Fitting a helical minibinder to the surface of RimM

The site on the 16S rRNA processing protein RimM from Atopobium sp. poses a problem of mixed chemistry. Its strands and loops present aliphatic side chains, prolines and an aromatic ring alongside charged groups. A binder must cover the nonpolar surface without leaving polar atoms cut off from both water and a partner.

Target sequence: MFEELKPIARVVKTHGKKGEVVCVPTDGLPLLLHSGMHICVLPPELQGDRWYTVQSACDSSSGQLVQLKEVMHMSHAEELVGKILMAHVRDLPKDIDFQDPNVLIGKEVYDEQAGYLGILEEIMRGPSQDTWVIHGPFDEVLLPAVAEFVLGFDEQGALHVTVPNGLIEY

Starting binder, 73 residues: MSEEEAWRMVDEEFEKHEERLLRRIRRRRGLSEEEFQEARSRLSRAVFRKYFNPSPEAPSIAEVLEELLEELQ

This is the structural model for those sequences.
């Protein structure tokens, strides 16, 4: 069986004369490109490479400025504009499911003490952490999505958390 | 089938469908580069799924092509 590949970003424009590209995440994902990562491009180029190595990735407010090791000139970088960058799932963070809207949106959320909190409806990306927006019996709950508060999925696929003191207002 | 063979199949099939899509798009004036690249991306993802992640619940290549042609008319 082939190893699973996941689209993670799209090349939106070139930057500079040395072949850097600006990439934005796809499918609501976080910024995932990092130095040393292997990615492939889709759709293919007739005369280009399939696989590329990320030499560097610098985060910005909405994307990443990326230098690919095999792309050394602006003319090559221009050929990549519009393409999707794919990565092997094994190369993504082990906790990617807790950052992926396609996994998280619509999940029921239960707190260890307060019980049912509602439905996870939105992920707000922050500079250091995500915030989960949950709507239910306690109205809007804004939970920082950090390991201290997130316990995981149960067998039914619901999320279990431990909210900090004072987050829920009765 | 080996992974290299699967990529070859993806590349070949995408090229055929891109030619069909390109001819239709060239008949439509005013299509932005962004709209064209989005159409290519959707088509390429559909071809990729056929060979790497087939799913009966995902739209087929034919269904994606029909959607694209309706949207770009």
């Amino acid at each position: 069986m082939f190893e699973e590949l996941k689209p993670i970003a799209r090349v939106v424009k070139t930057h500079g004369k040395k072949g850097e590209v600006v990439c934005v995440p796809t499918d609501g994902l976080p910024l995932l490109l990092h130095s040393g990562m292997h990615i492939c491009v889709l759709p293919p180029e007739l005369q280009g490479d399939r696989w590329y190595t990320v030499q560097s990735a610098c985060d910005s407010s909405s994307g990443q400025l990326v230098q690919l090791k095999e792309v050394m000139h602006m003319s090559h970088a221009e050929e990549l504009v519009g393409k999707i960058l794919m990565a092997h799932v094994r190369d993504l963070p082990k906790d990617i499911d807790f950052q992926d809207p396609n996994v998280l949106i619509g999940k029921e959320v239960y707190d260890e003490q307060a019980g049912y909190l509602g439905i996870l409806e939105e992920i707000m990306r922050g500079p250091s952490q995500d915030t989960w927006v949950i709507h239910g019996p306690f109205d809007e709950v804004l939970l920082p999505a950090v390991a201290e508060f997130v316990l995981g999925f149960d067998e039914q696929g619901a999320l279990h958390v431990t909210v900090p003191n004072g987050l829920i207002e009765y | 089938m080996s992974e290299e063979e699967a990529w070859r199949m993806v590349d070949e099939e995408f090229e055929k469908h891109e030619e069909r899509l390109l001819r239709r798009i060239r008949r439509r004036r005013g299509l932005s580069e962004e709209e064209f690249q989005e159409a290519r991306s959707r088509l390429s993802r559909a071809v990729f799924r056929k060979y790497f992640n087939p799913s009966p619940e995902a739209p087929s290549i034919a269904e994606v092509l029909e959607e694209l042609l309706e949207e770009l008319q």

The binder meets the site with two helices, and each trial alters the best design so far. All structures and outcomes here come from computer prediction, and none from an experiment.

1. The swap E15I, in the first helix, leaves predicted affinity about the same. Binder Glu15 only grazes target Leu46, and isoleucine finds no lasting contact. The position seems too peripheral for a nonpolar side chain to be useful, and glutamate stays.

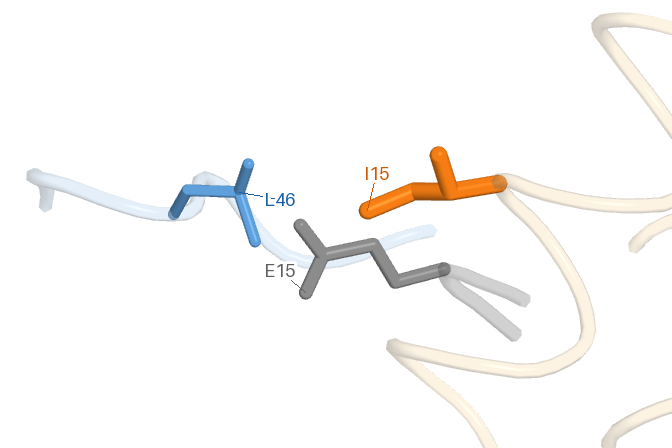
E15I near target Leu46, with the old side chain in gray, the new one in orange and target residues in blue. In every panel, a dashed line is a polar contact in that particular model; only those that persist from model to model count as bonds in the text.

2. A6T, also in the first helix, is predicted to diminish binding. Binder Ala6 rests against Phe2 in a target loop, whereas the threonine variant cannot be placed reliably on the target. A branched side chain bearing a hydroxyl may fit poorly where a methyl group meets the ring, and alanine is retained.

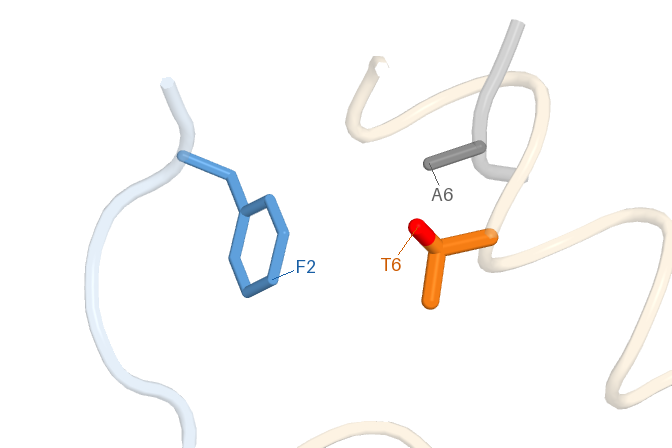
A6T beside target Phe2.

3. F48Y, in the second helix, is predicted to boost binding. Both rings lie against Leu5, Leu42 and Met86 on the target's strands, so the contacts do not explain the gain. Tyrosine preserves the aromatic packing, and its hydroxyl may suit the polar edge of this patch. The swap is carried forward.

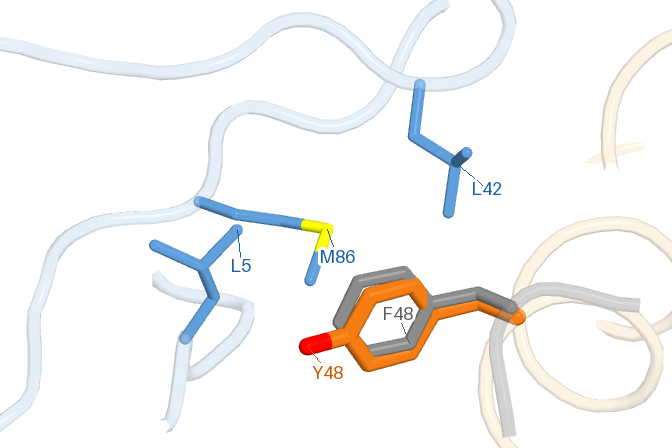
F48Y with target Leu5, Leu42 and Met86.

4. With Q37Y and S41N together in the second helix, predicted affinity rises sharply. Binder Gln37 touches target Gly82, while Tyr37 covers Val81 as well. Binder Asn41 keeps the serine's contact with target Ile84 and adds a hydrogen bond to the Gly82 backbone, plausibly because its amide reaches farther. Elsewhere, binder Arg45 gains a hydrogen bond to target Thr26, and binder Arg40 is no longer close to the like charge of target Lys83. Neither swap can be credited alone, and both are kept.

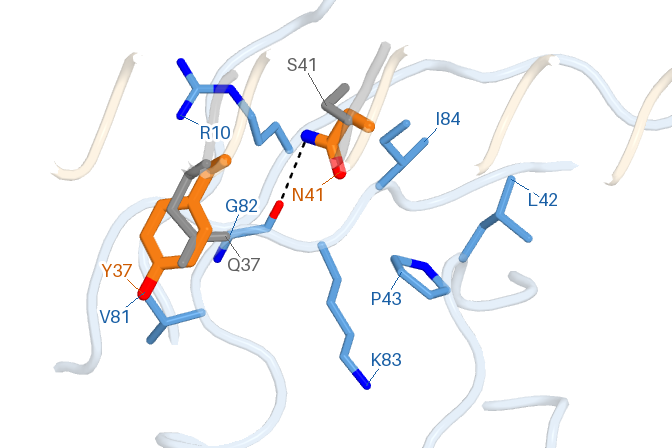
Q37Y and S41N with target residues including Val81, Gly82, Lys83 and Ile84.

5. Y37D is disfavored by the calculation. Aspartate still meets target Gly82 but loses Val81, which glutamine also fails to cover. This suggests that the broad ring is useful because it spans both residues, although the added negative charge could also carry a cost. The binder keeps Tyr37.

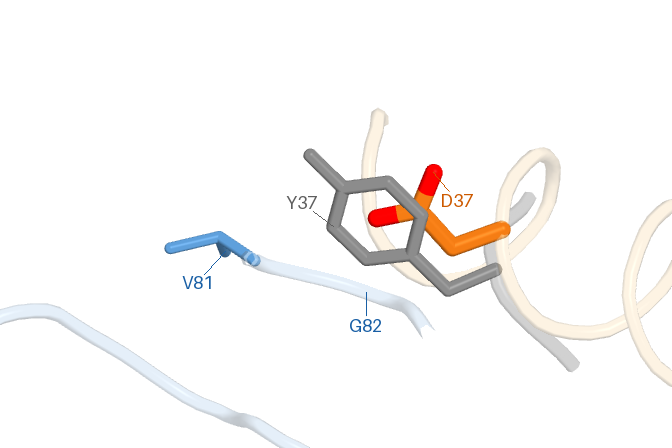
Y37D with target Val81 and Gly82.

6. S2T, in the binder's opening loop, makes no clear difference to predicted binding. Serine and threonine both merely brush target Phe2, so the extra methyl group probably has little to bury against. The swap is not adopted.

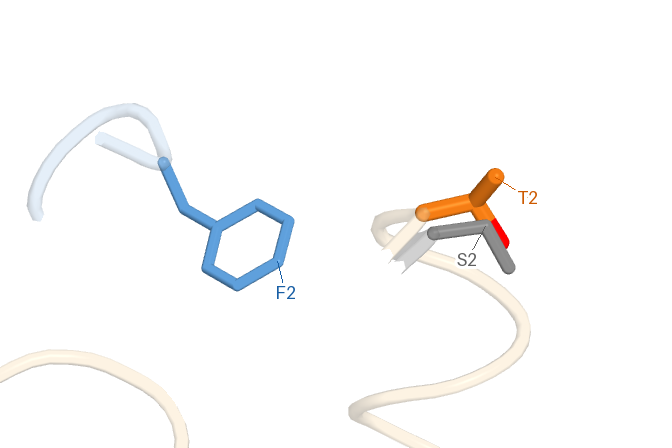
S2T near target Phe2.

7. F52V, in the second helix, is expected to reduce affinity. Valine still touches target Phe2, but offers less surface than binder Phe52 and cannot make a ring-to-ring contact. Binder Tyr48 gains a hydrogen bond to the backbone of target Leu5, and binder Asn53 meets target Glu4. These additions apparently do not compensate, and phenylalanine remains.

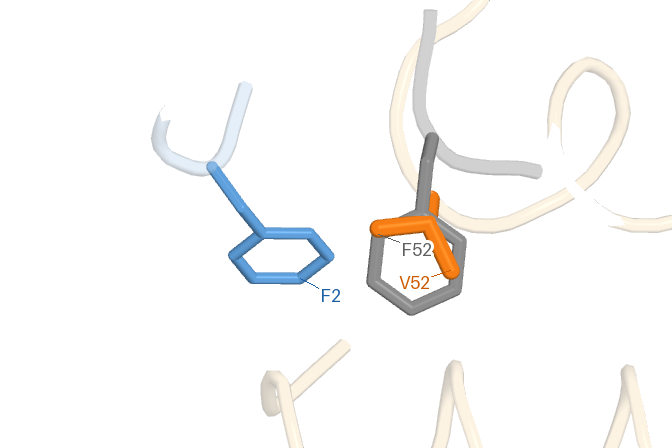
F52V beside target Phe2.

8. With E3I, early in the first helix, predicted affinity falls steeply. Binder Glu3 and its replacement both lie against target Phe2, so the contacts leave the loss unexplained. Glutamate often stabilizes the start of a helix, a role that isoleucine may fill poorly. Glu3 is retained.

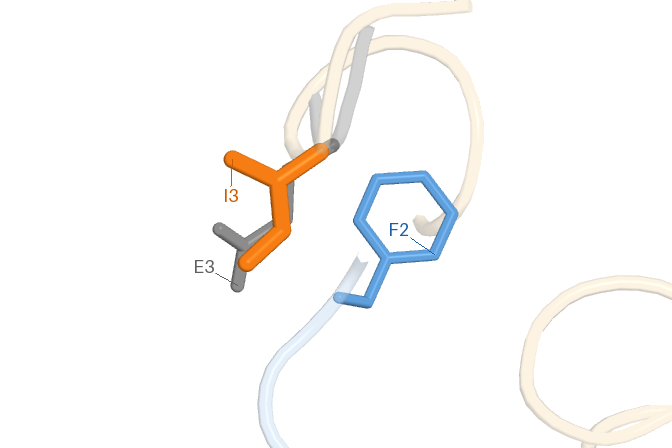
E3I beside target Phe2.

9. R45A, in the second helix, is expected to hurt binding severely. Binder Arg45 lies against target Pro7 and Ile84, hydrogen-bonds to Thr26 and forms a salt bridge with Asp27. With alanine, the calculation finds no dependable bound arrangement. Because the swap removes nonpolar reach and charge at once, it cannot show which matters more. Arginine stays.

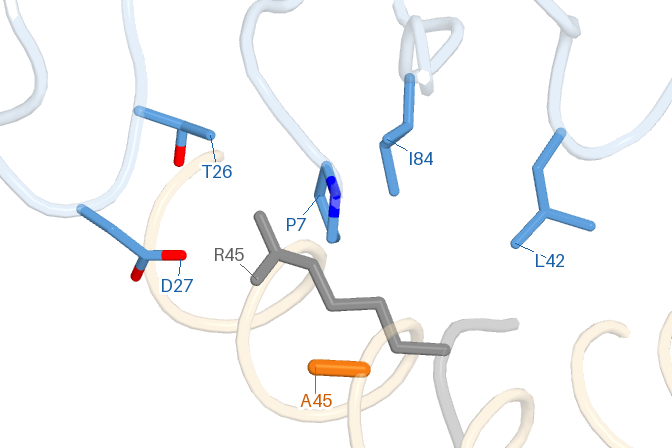
R45A with target Pro7, Thr26, Asp27, Leu42 and Ile84.

10. S44A, one position earlier in that helix, is expected to enhance affinity. Both side chains sit against target Leu42 and Pro43. Alanine probably suits this nonpolar spot because it buries no hydroxyl, and it also favors helix formation. The gain comes even though binder Arg45 loses its hydrogen bond to target Thr26. Ala44 joins the best design so far.

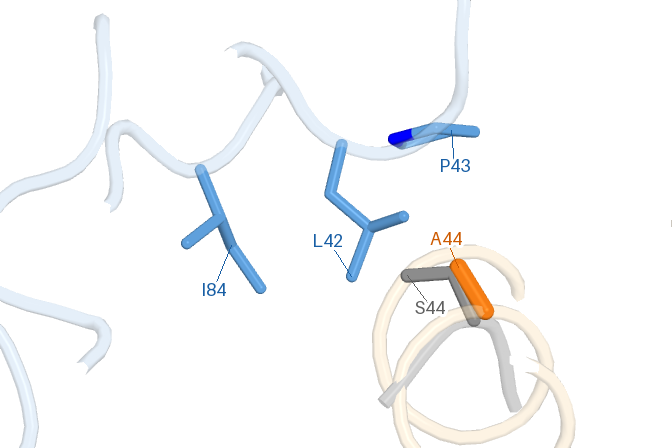
S44A with target Leu42, Pro43 and Ile84.

11. F52W is predicted to diminish binding. Tryptophan keeps the contact with target Phe2 and extends to Leu5, yet the wider coverage brings no benefit. Since the smaller valine also does worse, the position appears to prefer the particular size and shape of phenylalanine, which is kept.

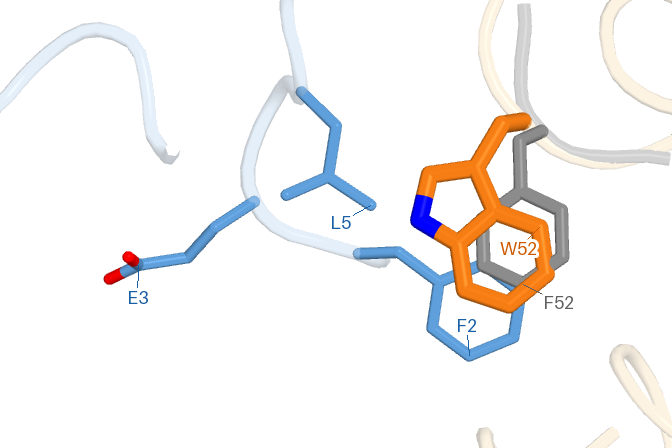
F52W with target Phe2, Glu3 and Leu5.

12. W7I, in the first helix, is strongly disfavored by the calculation. The indole of binder Trp7 spans target Leu5, Cys40 and Arg50, whereas isoleucine only skims these residues and Trp51. Hydrogen bonds appear from binder Glu3 to target His88 and from binder Tyr48 to the target Leu5 backbone, while binder Arg40 again approaches the positive charge of target Lys83. Loss of the broad, flat ring is the likeliest cause, and Trp7 stays.

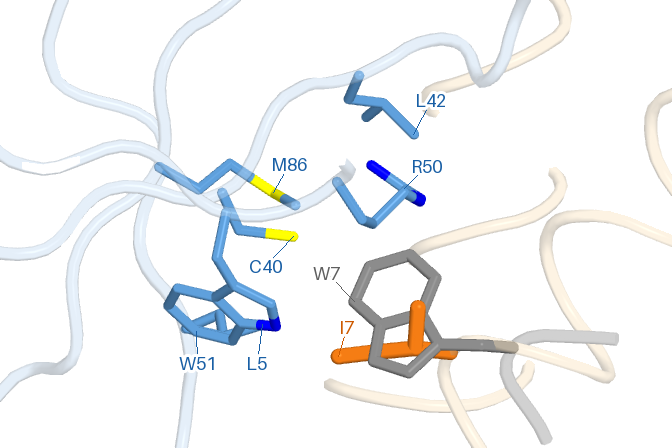
W7I with target residues including Leu5, Cys40, Arg50 and Trp51.

13. R40L and A44F, paired in the second helix, are expected to reduce affinity greatly. In the best design so far, binder Arg40 leans on target Pro43, and binder Ala44 on Leu42 and Pro43. The variant has no trustworthy placement. A phenyl ring may crowd a space that accepts serine or alanine, but the loss of arginine could contribute too. Neither swap is kept.

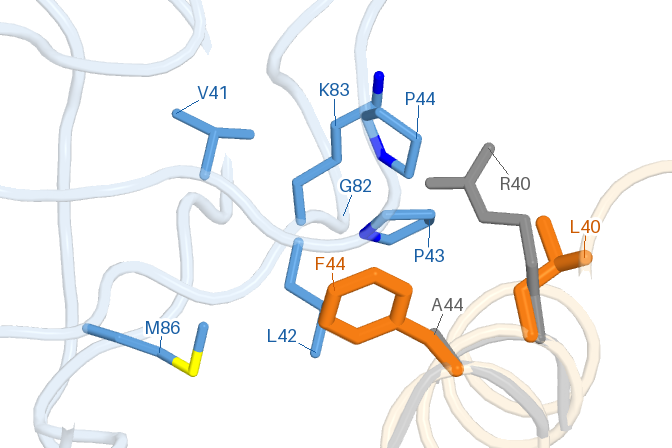
R40L and A44F, laid onto the earlier design's pose, with target residues including Leu42, Pro43, Pro44 and Lys83.

14. With R45L, predicted affinity is essentially unchanged. Leucine gives up the salt bridge to target Asp27 but keeps Pro7 and Ile84 and adds Leu42. Binder Phe14 also reaches target Pro44, and binder Tyr48 hydrogen-bonds to the target Leu5 backbone. Set beside R45A, this suggests that sufficient nonpolar packing can stand in for the charge pair. With no clear gain, Arg45 remains.

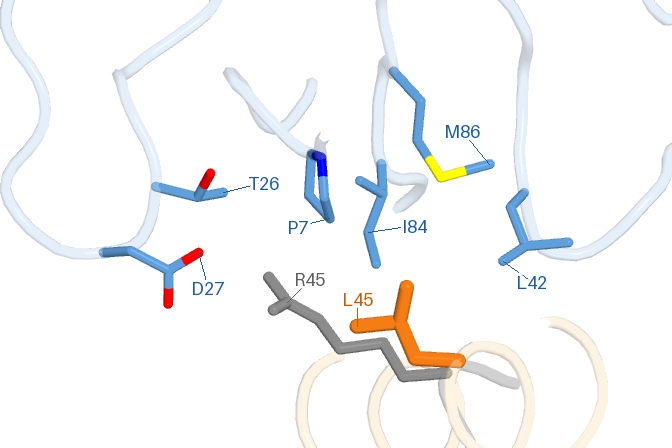
R45L with target residues including Pro7, Asp27, Leu42 and Ile84.

15. F52V, now tried in the design carrying Ala44, is predicted to diminish binding markedly. Where binder Phe52 rests against target Phe2, valine this time scarcely reaches Phe2 or Met1. The poorer contact may explain why the penalty is larger than in trial 7, and the swap is again set aside.

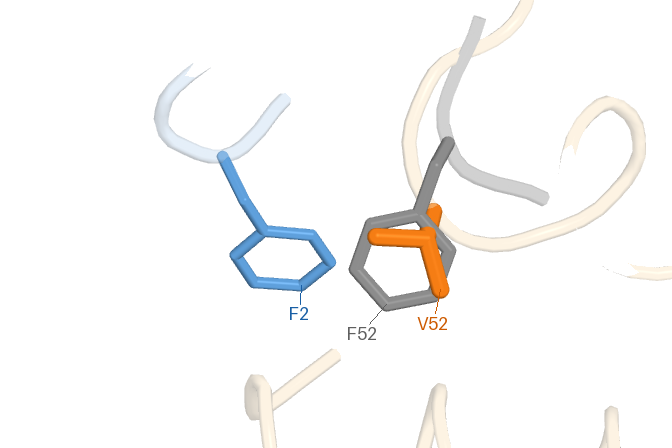
F52V near target Phe2.

16. M1P, at the binder's amino terminus, is neutral in the calculation. Methionine and proline each make only glancing contact with target Phe2. As with S2T, the opening loop seems to contribute little to recognition, and methionine stays.

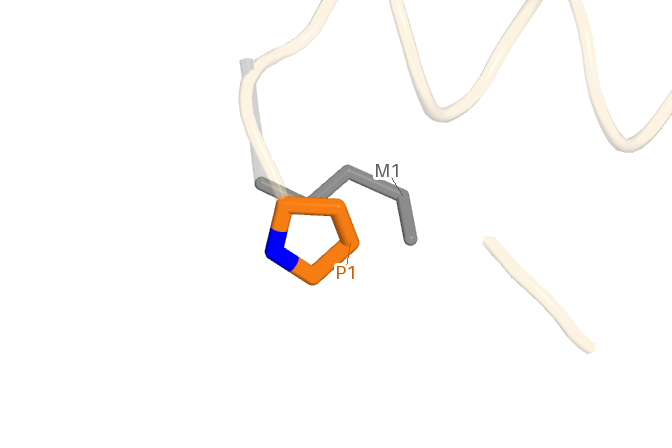
M1P, with no target residue close enough to be drawn.

17. When N41H is combined with Y48F, predicted affinity falls a long way. Binder His41 keeps the hydrogen bond to the target Gly82 backbone and the contact with Ile84, and adds Arg10. Binder Phe48 covers target Leu5, Leu42 and Met86, as tyrosine does, while binder Arg40 comes near the like charge of target Lys83. Trial 3 suggests that reversing F48Y accounts for some of the loss, but histidine's share is unknown. Both swaps are dropped.

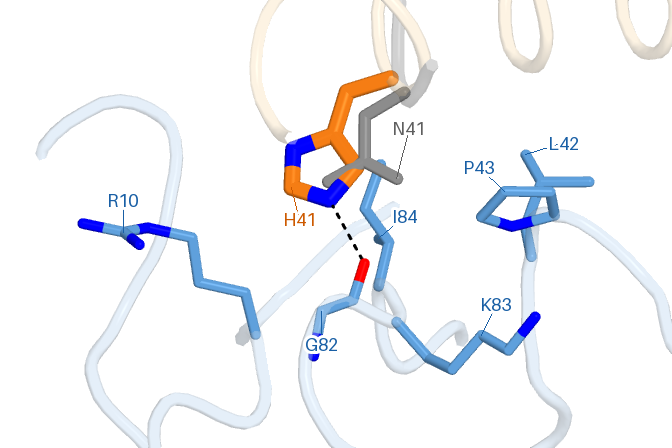
N41H with target residues including Arg10, Gly82, Lys83 and Ile84.

18. R45Q and Y51R, both in the second helix, are expected to hurt binding. Binder Gln45 keeps target Ile84 but loses Pro7 and the Asp27 salt bridge. Binder Tyr51 only grazes target Phe2, and Arg51 has no persistent partner. The hydrogen bond from binder Tyr48 to the target Leu5 backbone reappears. Glutamine may supply neither arginine's charge nor leucine's packing, although an effect of Y51R cannot be excluded. The pair is not adopted.

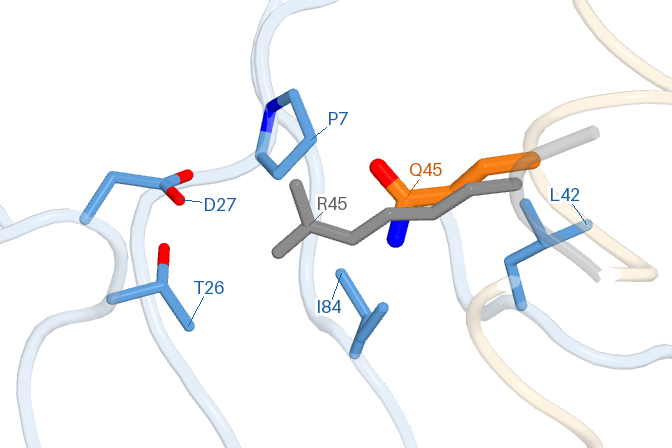
R45Q with target Pro7, Thr26, Asp27, Leu42 and Ile84.

The best design overall is the one reached in trial 10, carrying Q37Y, S41N, S44A and F48Y. The calculation strongly favors it over the starting binder and models its interface with confidence.

Final sequence: MSEEEAWRMVDEEFEKHEERLLRRIRRRRGLSEEEFYEARNRLARAVYRKYFNPSPEAPSIAEVLEELLEELQ

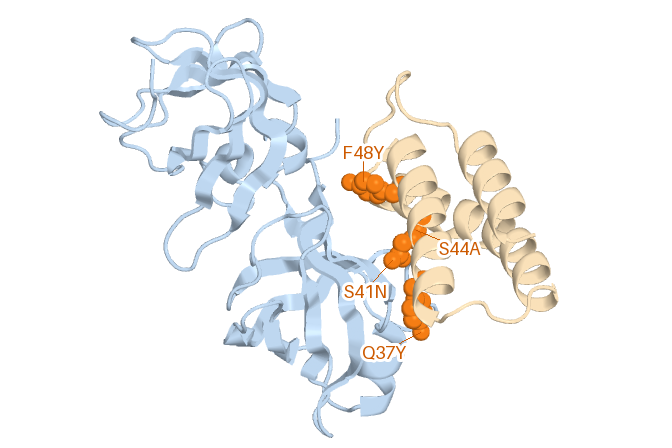
The whole final complex, with the target in pale blue, the binder in pale orange and the side chains that differ from the start as orange spheres.

Against this target, the predictions favor well-fitted aromatic side chains: binder Trp7 across target Leu5, Cys40 and Arg50, binder Tyr48 over target Leu5, Leu42 and Met86, and binder Phe52 against target Phe2. Along the target's Val81 to Ile84 segment, they favor the pairing of binder Tyr37 for coverage with Asn41 for a backbone hydrogen bond. Alanine is the preferred residue among those tried at binder positions 6 and 44. Position 45 appears to need a side chain that reaches both target Pro7 and Ile84, whether arginine with its salt bridge or leucine with extra packing. The salt bridge from binder Asp11 to target Arg50 and the contact of binder Phe14 with target Pro43 are present in both the starting and final designs, but no swap tests them.

The predictions argue against shrinking the aromatic anchors, enlarging Phe52, cutting position 45 back to alanine or replacing binder Glu3 with isoleucine, and more tentatively against bulk at position 44. The swaps at peripheral binder positions 1, 2 and 15 change little. Several disfavored variants gain a hydrogen bond or a new neighbor, so an added contact is a poor guide on its own, and the predictions appear to favor side chains that match the local shape and polarity.